Designing a nanobody against a bacterial SPOR domain protein

A phenylalanine in a loop was the most distinctive residue of this site, with several hydrophobic side chains of the starting nanobody gathered around its ring. It belonged to the target, a SPOR domain-containing protein from a Cytophagales bacterium. All structures and outcomes described here were computed, and none was measured in an experiment.

Target sequence: MPTTTGYEYQRGGHPFELRTGHHVVVAVFATYEGAERYTARLNYNGYPAAKFGYLSVREQYYVYISYSADDVGQARTERDRVRRINRDQFSKAWVLSVVDRE

Starting nanobody: QVQLQESGGGTVQPGGSLKLSCSAAPEFLRSIDLVGWFRQAPGQEREFVAGIKLRDGTTYYADSVKGRFTISRDNAMNAVYLQMNSVKAEDTAVYYCAAFRLRGGVDAGDAIKYWGQGTQVTVSS

Numbering runs sequentially along each chain, not by an antibody scheme. The phenylalanine, target Phe16, met the binder's framework and two of its binding loops, CDR1 and CDR3, while CDR2 lay against the preceding target residues. Each trial mutated the best binder so far, called the parent.

1. L34Y in CDR1, with V106L and D107W in CDR3, ranked worse than the starting design. In the parent, Leu34 rested on target Pro15 and Phe16, Val106 touched target Arg19, and Asp107 hydrogen-bonded to target Tyr64. Three larger side chains may have crowded the interface, but the variant had no reliable pose to confirm this.

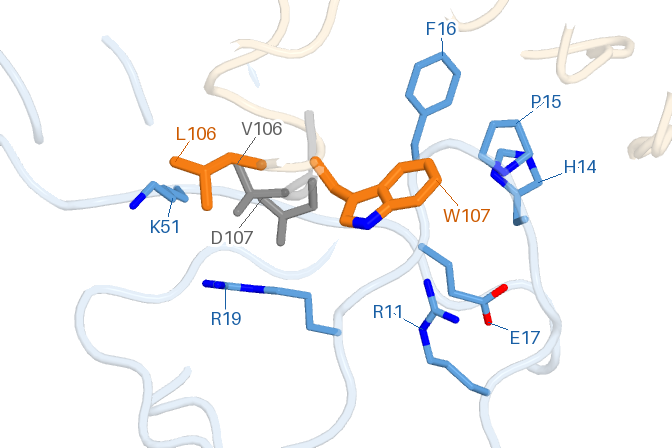
D107W and V106L near target Phe16, Arg19 and Lys51, with old side chains gray, new ones orange and target residues blue. Here and below, any dashes link polar atoms that lie close in one sampled model; the text follows the consensus of the predictions, so the two can differ.

2. Y60V in CDR2, with F100V, V106Y and D107Y in CDR3, was predicted to be deleterious. Binder Tyr60 had covered target Gly13, His14 and Pro15, and binder Phe100 had leaned on target Phe16. Those rings were removed and two added elsewhere, but the new contacts were too uncertain to interpret.

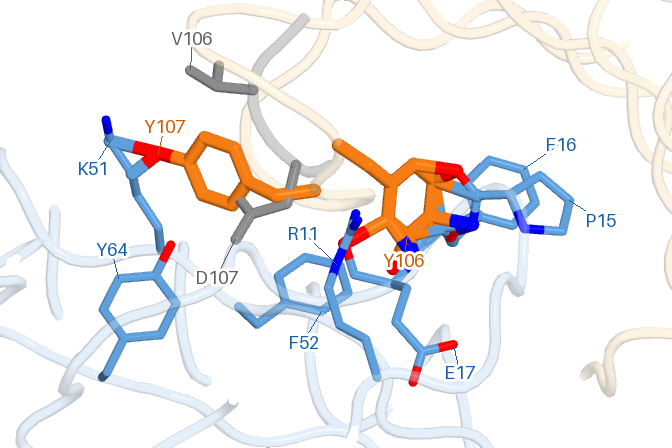
D107Y and V106Y, with target Phe16, Lys51, Phe52 and Tyr64.

3. With Y60D alone, predicted binding was weaker. The tyrosine's contacts with target Gly13 through Pro15 gave way to no dependable arrangement. A carboxylate is costly to take out of water, which may have made it a poor neighbor for the proline ring.

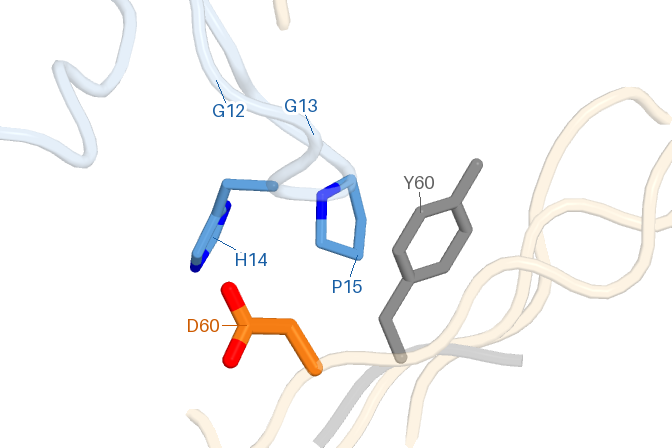
Y60D beside target Gly13, His14 and Pro15.

4. The calculation disfavored the combination of Y60S, F100S, V106L and D110N. Serines replaced two rings that had rested on the target's Gly13 to Phe16 loop, and CDR3 lost a negative charge beside target Lys51. Either loss could have mattered, and the variant could not be placed with confidence.

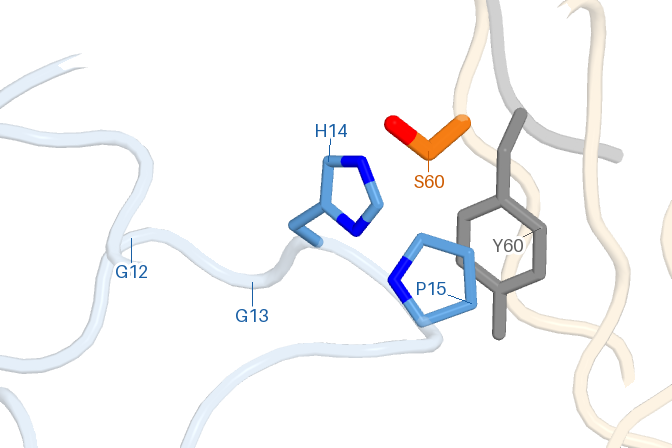
Y60S beside the target loop from Gly12 to Pro15.

5. G109D, a single CDR3 mutation, was predicted to be harmful. The glycine had formed a hydrogen bond from backbone to backbone with target Phe52, in a strand. No trustworthy pose emerged, but so close an approach plausibly left little room for a charged group.

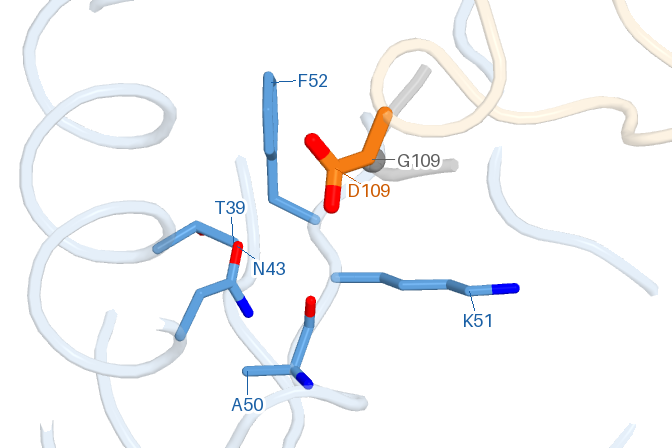
G109D among target Thr39, Asn43, Lys51 and Phe52.

6. Y60F, F100H and K113R together ranked worse. Phenylalanine kept the ring that had faced target Pro15, and arginine kept the charge of the CDR3 lysine that had paired with target Glu36. Histidine offered target Phe16 a more polar partner, a possible cause, although it was not isolated and the pose was uncertain.

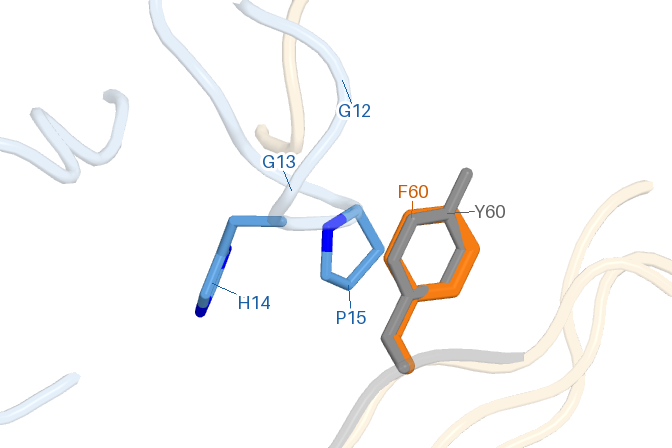
Y60F laid onto the parent's pose, beside target Gly13, His14 and Pro15.

7. I32F in CDR1, with D107S, A108V and G109S in CDR3, was predicted to be highly beneficial, and this design became the parent. Val108 brought more hydrophobic surface than alanine to target Phe16 and Phe52. Ser109 lay against target Lys51 and Phe52, bonding to the latter's backbone through its hydroxyl. Ser107 gave up the hydrogen bond to target Tyr64, and binder position 32 had no stable contact before or after. Binder Phe48 and Asp110 lost packing against target Pro15 and Lys51, respectively. A snugger fit at 108 and 109 seemed a plausible explanation, but the gain belonged to all four mutations together.

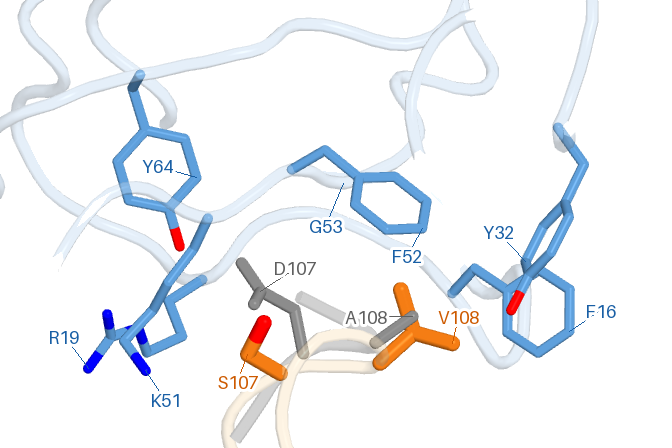
D107S and A108V, with target Phe16, Lys51, Phe52 and Tyr64.

8. Predicted binding was far weaker with Y60V, S107T, D110H and K113Y. The parent had salt bridges from Asp110 to target Lys51 and from Lys113 to target Glu36, and neither replacement kept the necessary charge. Without a credible pose, that loss could not be separated from the changes at 60 and 107.

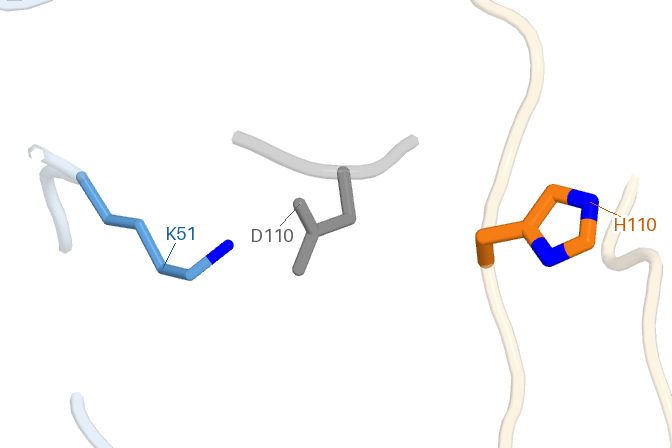
D110H laid onto the parent's pose, next to target Lys51.

9. S109A by itself ranked worse. Removing the hydroxyl removed its bond to the target Phe52 backbone, and the binder shifted so that Ala109 met target Asn43. New contacts formed, including binder Leu102 against target Phe16, but framework Gln40 and Arg46 each lost a hydrogen bond to target Glu33. The serine apparently helped hold the whole binder in register.

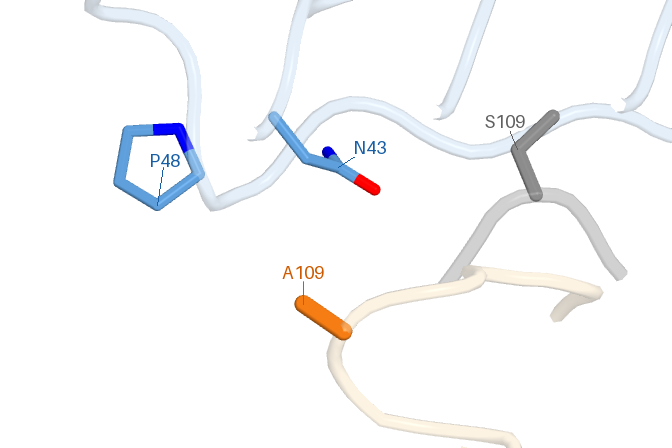
S109A near target Asn43 and Pro48, with the parent laid onto the new pose.

10. K113W was strongly disfavored by the calculation. It exchanged the lysine that paired with target Glu36 for a large, uncharged ring, and the complex became poorly defined. The bulk of tryptophan may have mattered more than the missing salt bridge.

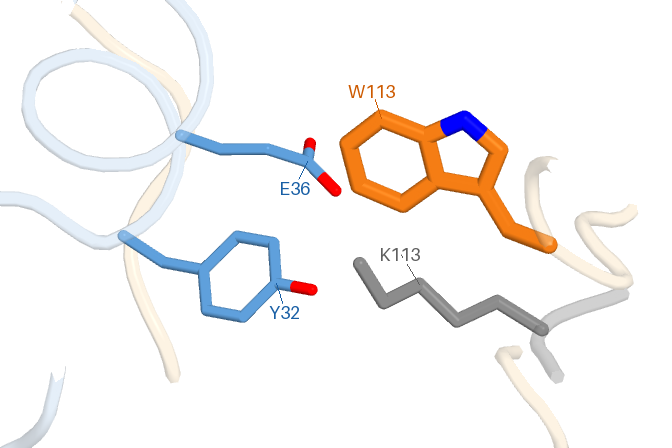
K113W laid onto the parent's pose, near target Tyr32 and Glu36.

11. V106S was predicted to be helpful and was carried forward. Valine had only grazed target Arg19, and serine made no lasting contact, so the contacts did not explain the gain. A small polar residue may simply have suited this fringe of the interface.

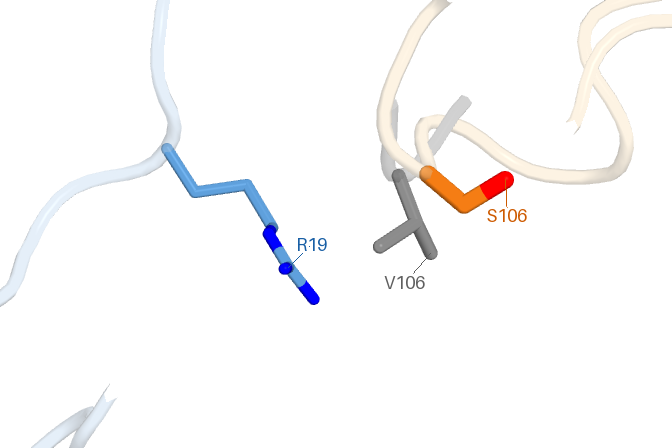
V106S near target Arg19.

12. L34F, V108A and S109A, with D56G in CDR2, ranked far worse than the new parent. Phe34 kept leucine's target partners, and position 56 stayed off the interface. Ala108 still reached the target's aromatic rings, but Ala109 lacked the hydrogen bond to target Phe52. Despite some new contacts elsewhere, framework Phe48 left target Phe16. The result was consistent with the earlier cost of S109A, though the other mutations may have added to it.

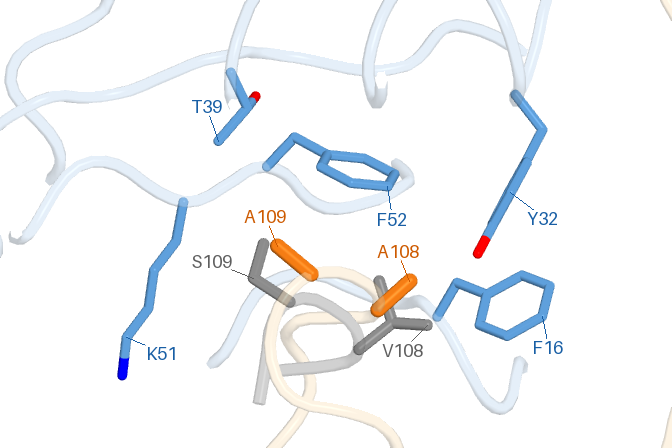
V108A and S109A, with target Phe16, Tyr32, Lys51 and Phe52.

13. The set L34H, F100G, G105L and S109I was predicted to be very harmful. It took two hydrophobic partners from target Phe16, enlarged a CDR3 glycine near target Arg19, and removed the hydroxyl that bonded to target Phe52. Any of these could have contributed, and no convincing pose was found.

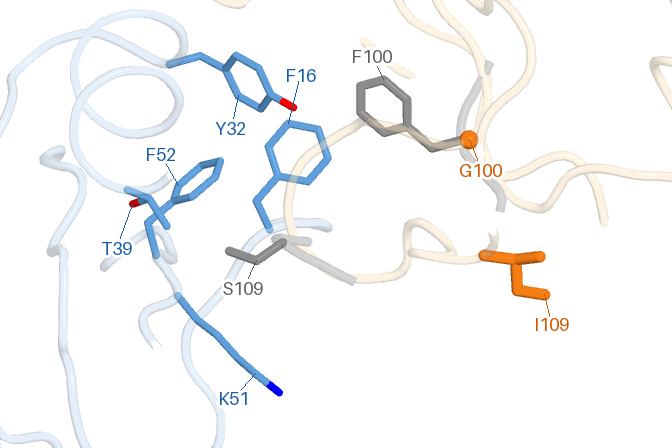
S109I and F100G laid onto the parent's pose, with target Phe16, Tyr32 and Phe52.

14. Four CDR3 mutations, L102F, V108S, S109I and D110Y, made predicted binding much weaker. They put a polar group where valine had met target Phe16 and Phe52, a hydrophobic one where serine had bonded to the target backbone, and a neutral one opposite target Lys51. This probably mismatched the surface, although the new contacts remained unresolved.

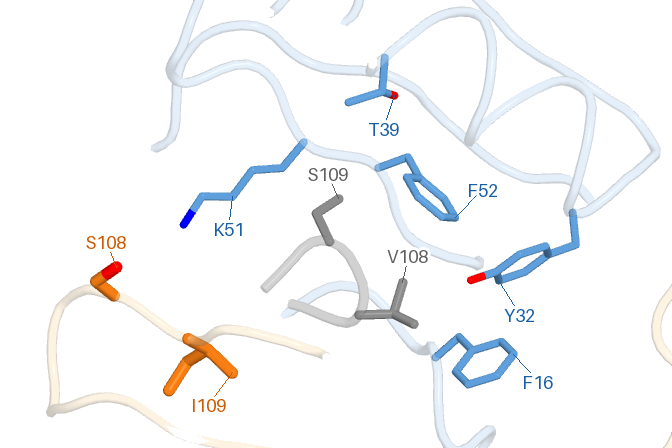
S109I and V108S laid onto the parent's pose, with target Phe16, Lys51 and Phe52.

15. Y60T, with G105A and I112P in CDR3, ranked better and gave the next parent. Thr60 kept target His14 and Pro15 but no longer reached Gly13, while Ala105 and Pro112 made no persistent contact. Elsewhere, binder Leu102 settled onto target Pro15 and Phe16, and Ser106 gained a backbone hydrogen bond to target Arg19. A bond from binder Ser107 to the target Phe52 backbone disappeared, as did the salt bridge from Lys113 to target Glu36. Alanine and proline restrict the backbone more than the residues they replaced and may have reshaped CDR3, but no mutation was tested alone.

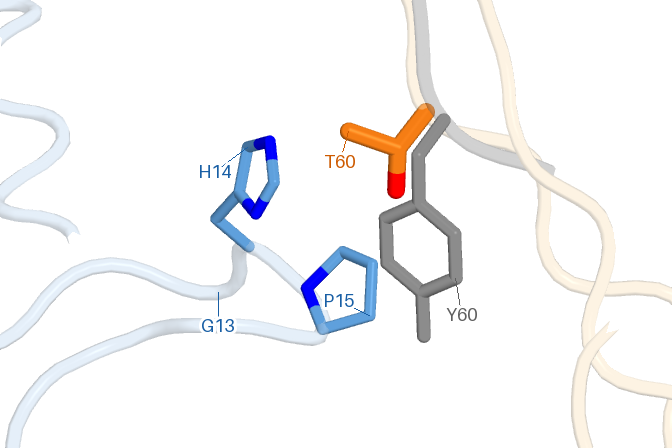
Y60T beside target Gly13, His14 and Pro15.

16. The calculation heavily disfavored F100M, S107R, S109N and K113A together. Methionine removed the ring against target Phe16 and Tyr32, arginine put a positive charge where serine had touched target Lys51, and asparagine enlarged the residue bonded to target Phe52. Each was a plausible liability, but the binder's placement was too doubtful to choose among them.

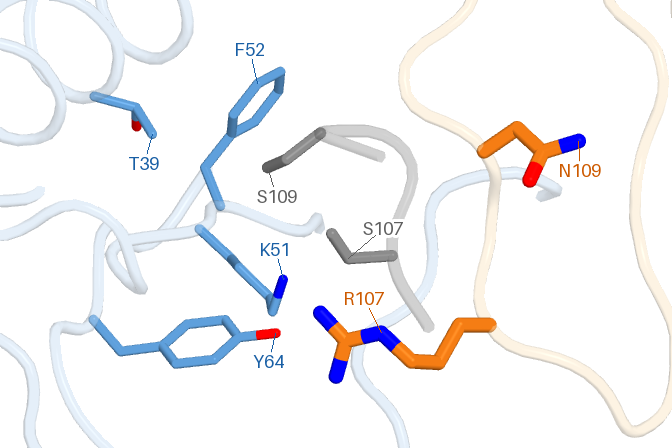
S109N and S107R laid onto the parent's pose, with target Lys51, Phe52 and Tyr64.

17. F100W, S107A and D110V were predicted to be severely deleterious. Tryptophan needed more room than phenylalanine beside target Phe16 and Tyr32, and valine could not replace aspartate's salt bridge to target Lys51, which Ser107 had also touched. With no secure pose, crowding and lost charge pairing both remained possible.

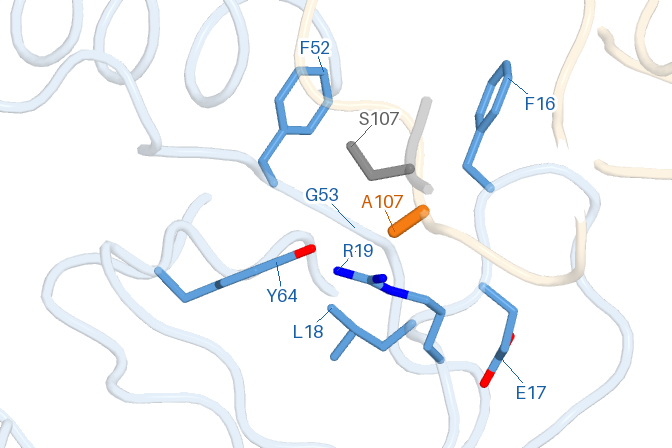
S107A, with target Phe16, Arg19, Phe52 and Tyr64.

18. F100Y alone ranked far worse. It added only a hydroxyl to the ring that had rested against target Phe16 and Tyr32, yet the complex was no longer modelled reliably. The aromatic cluster may have offered that group neither space nor a hydrogen-bond partner.

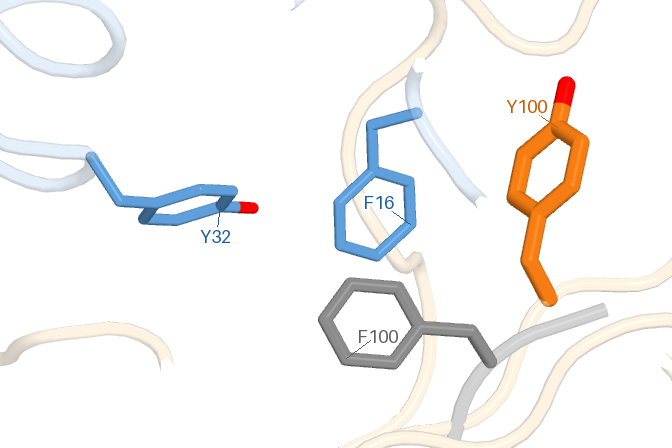
F100Y beside target Phe16 and Tyr32.

The best design came from trial 15. It carried I32F, Y60T, G105A, V106S, D107S, A108V, G109S and I112P, ranked far better than the start, and had a confidently predicted interface.

Final nanobody: QVQLQESGGGTVQPGGSLKLSCSAAPEFLRSFDLVGWFRQAPGQEREFVAGIKLRDGTTTYADSVKGRFTISRDNAMNAVYLQMNSVKAEDTAVYYCAAFRLRGASSVSDAPKYWGQGTQVTVSS

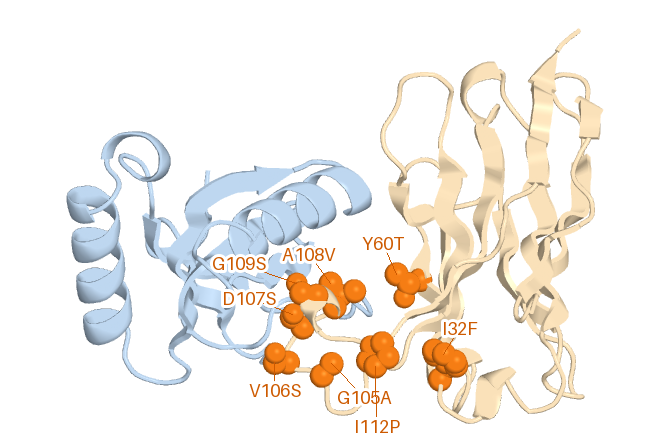
The final complex, with the target pale blue, the binder pale orange and side chains that differ from the start as orange spheres.

For this target, the predictions favored a hydrophobic surround for Phe16, supplied by binder Leu34, Phe38, Phe48, Phe100, Leu102 and Val108. Several of these, along with Trp115, also met target Tyr32. Along the target's strand they favored Ser109, whose small side chain bonded to the Phe52 backbone, with binder Asp110 paired to target Lys51. Framework Gln40, Glu45 and Arg46 hydrogen-bonded to target Thr31 and Glu33, though they were never varied.

Small polar residues suited binder positions 60, 106 and 107 in the best design, with only Ser106 shown to help on its own. The clearest things to avoid, each disfavored as a single mutation, were aspartate at 60 or 109, alanine in place of Ser109, tyrosine at 100 and tryptophan at 113.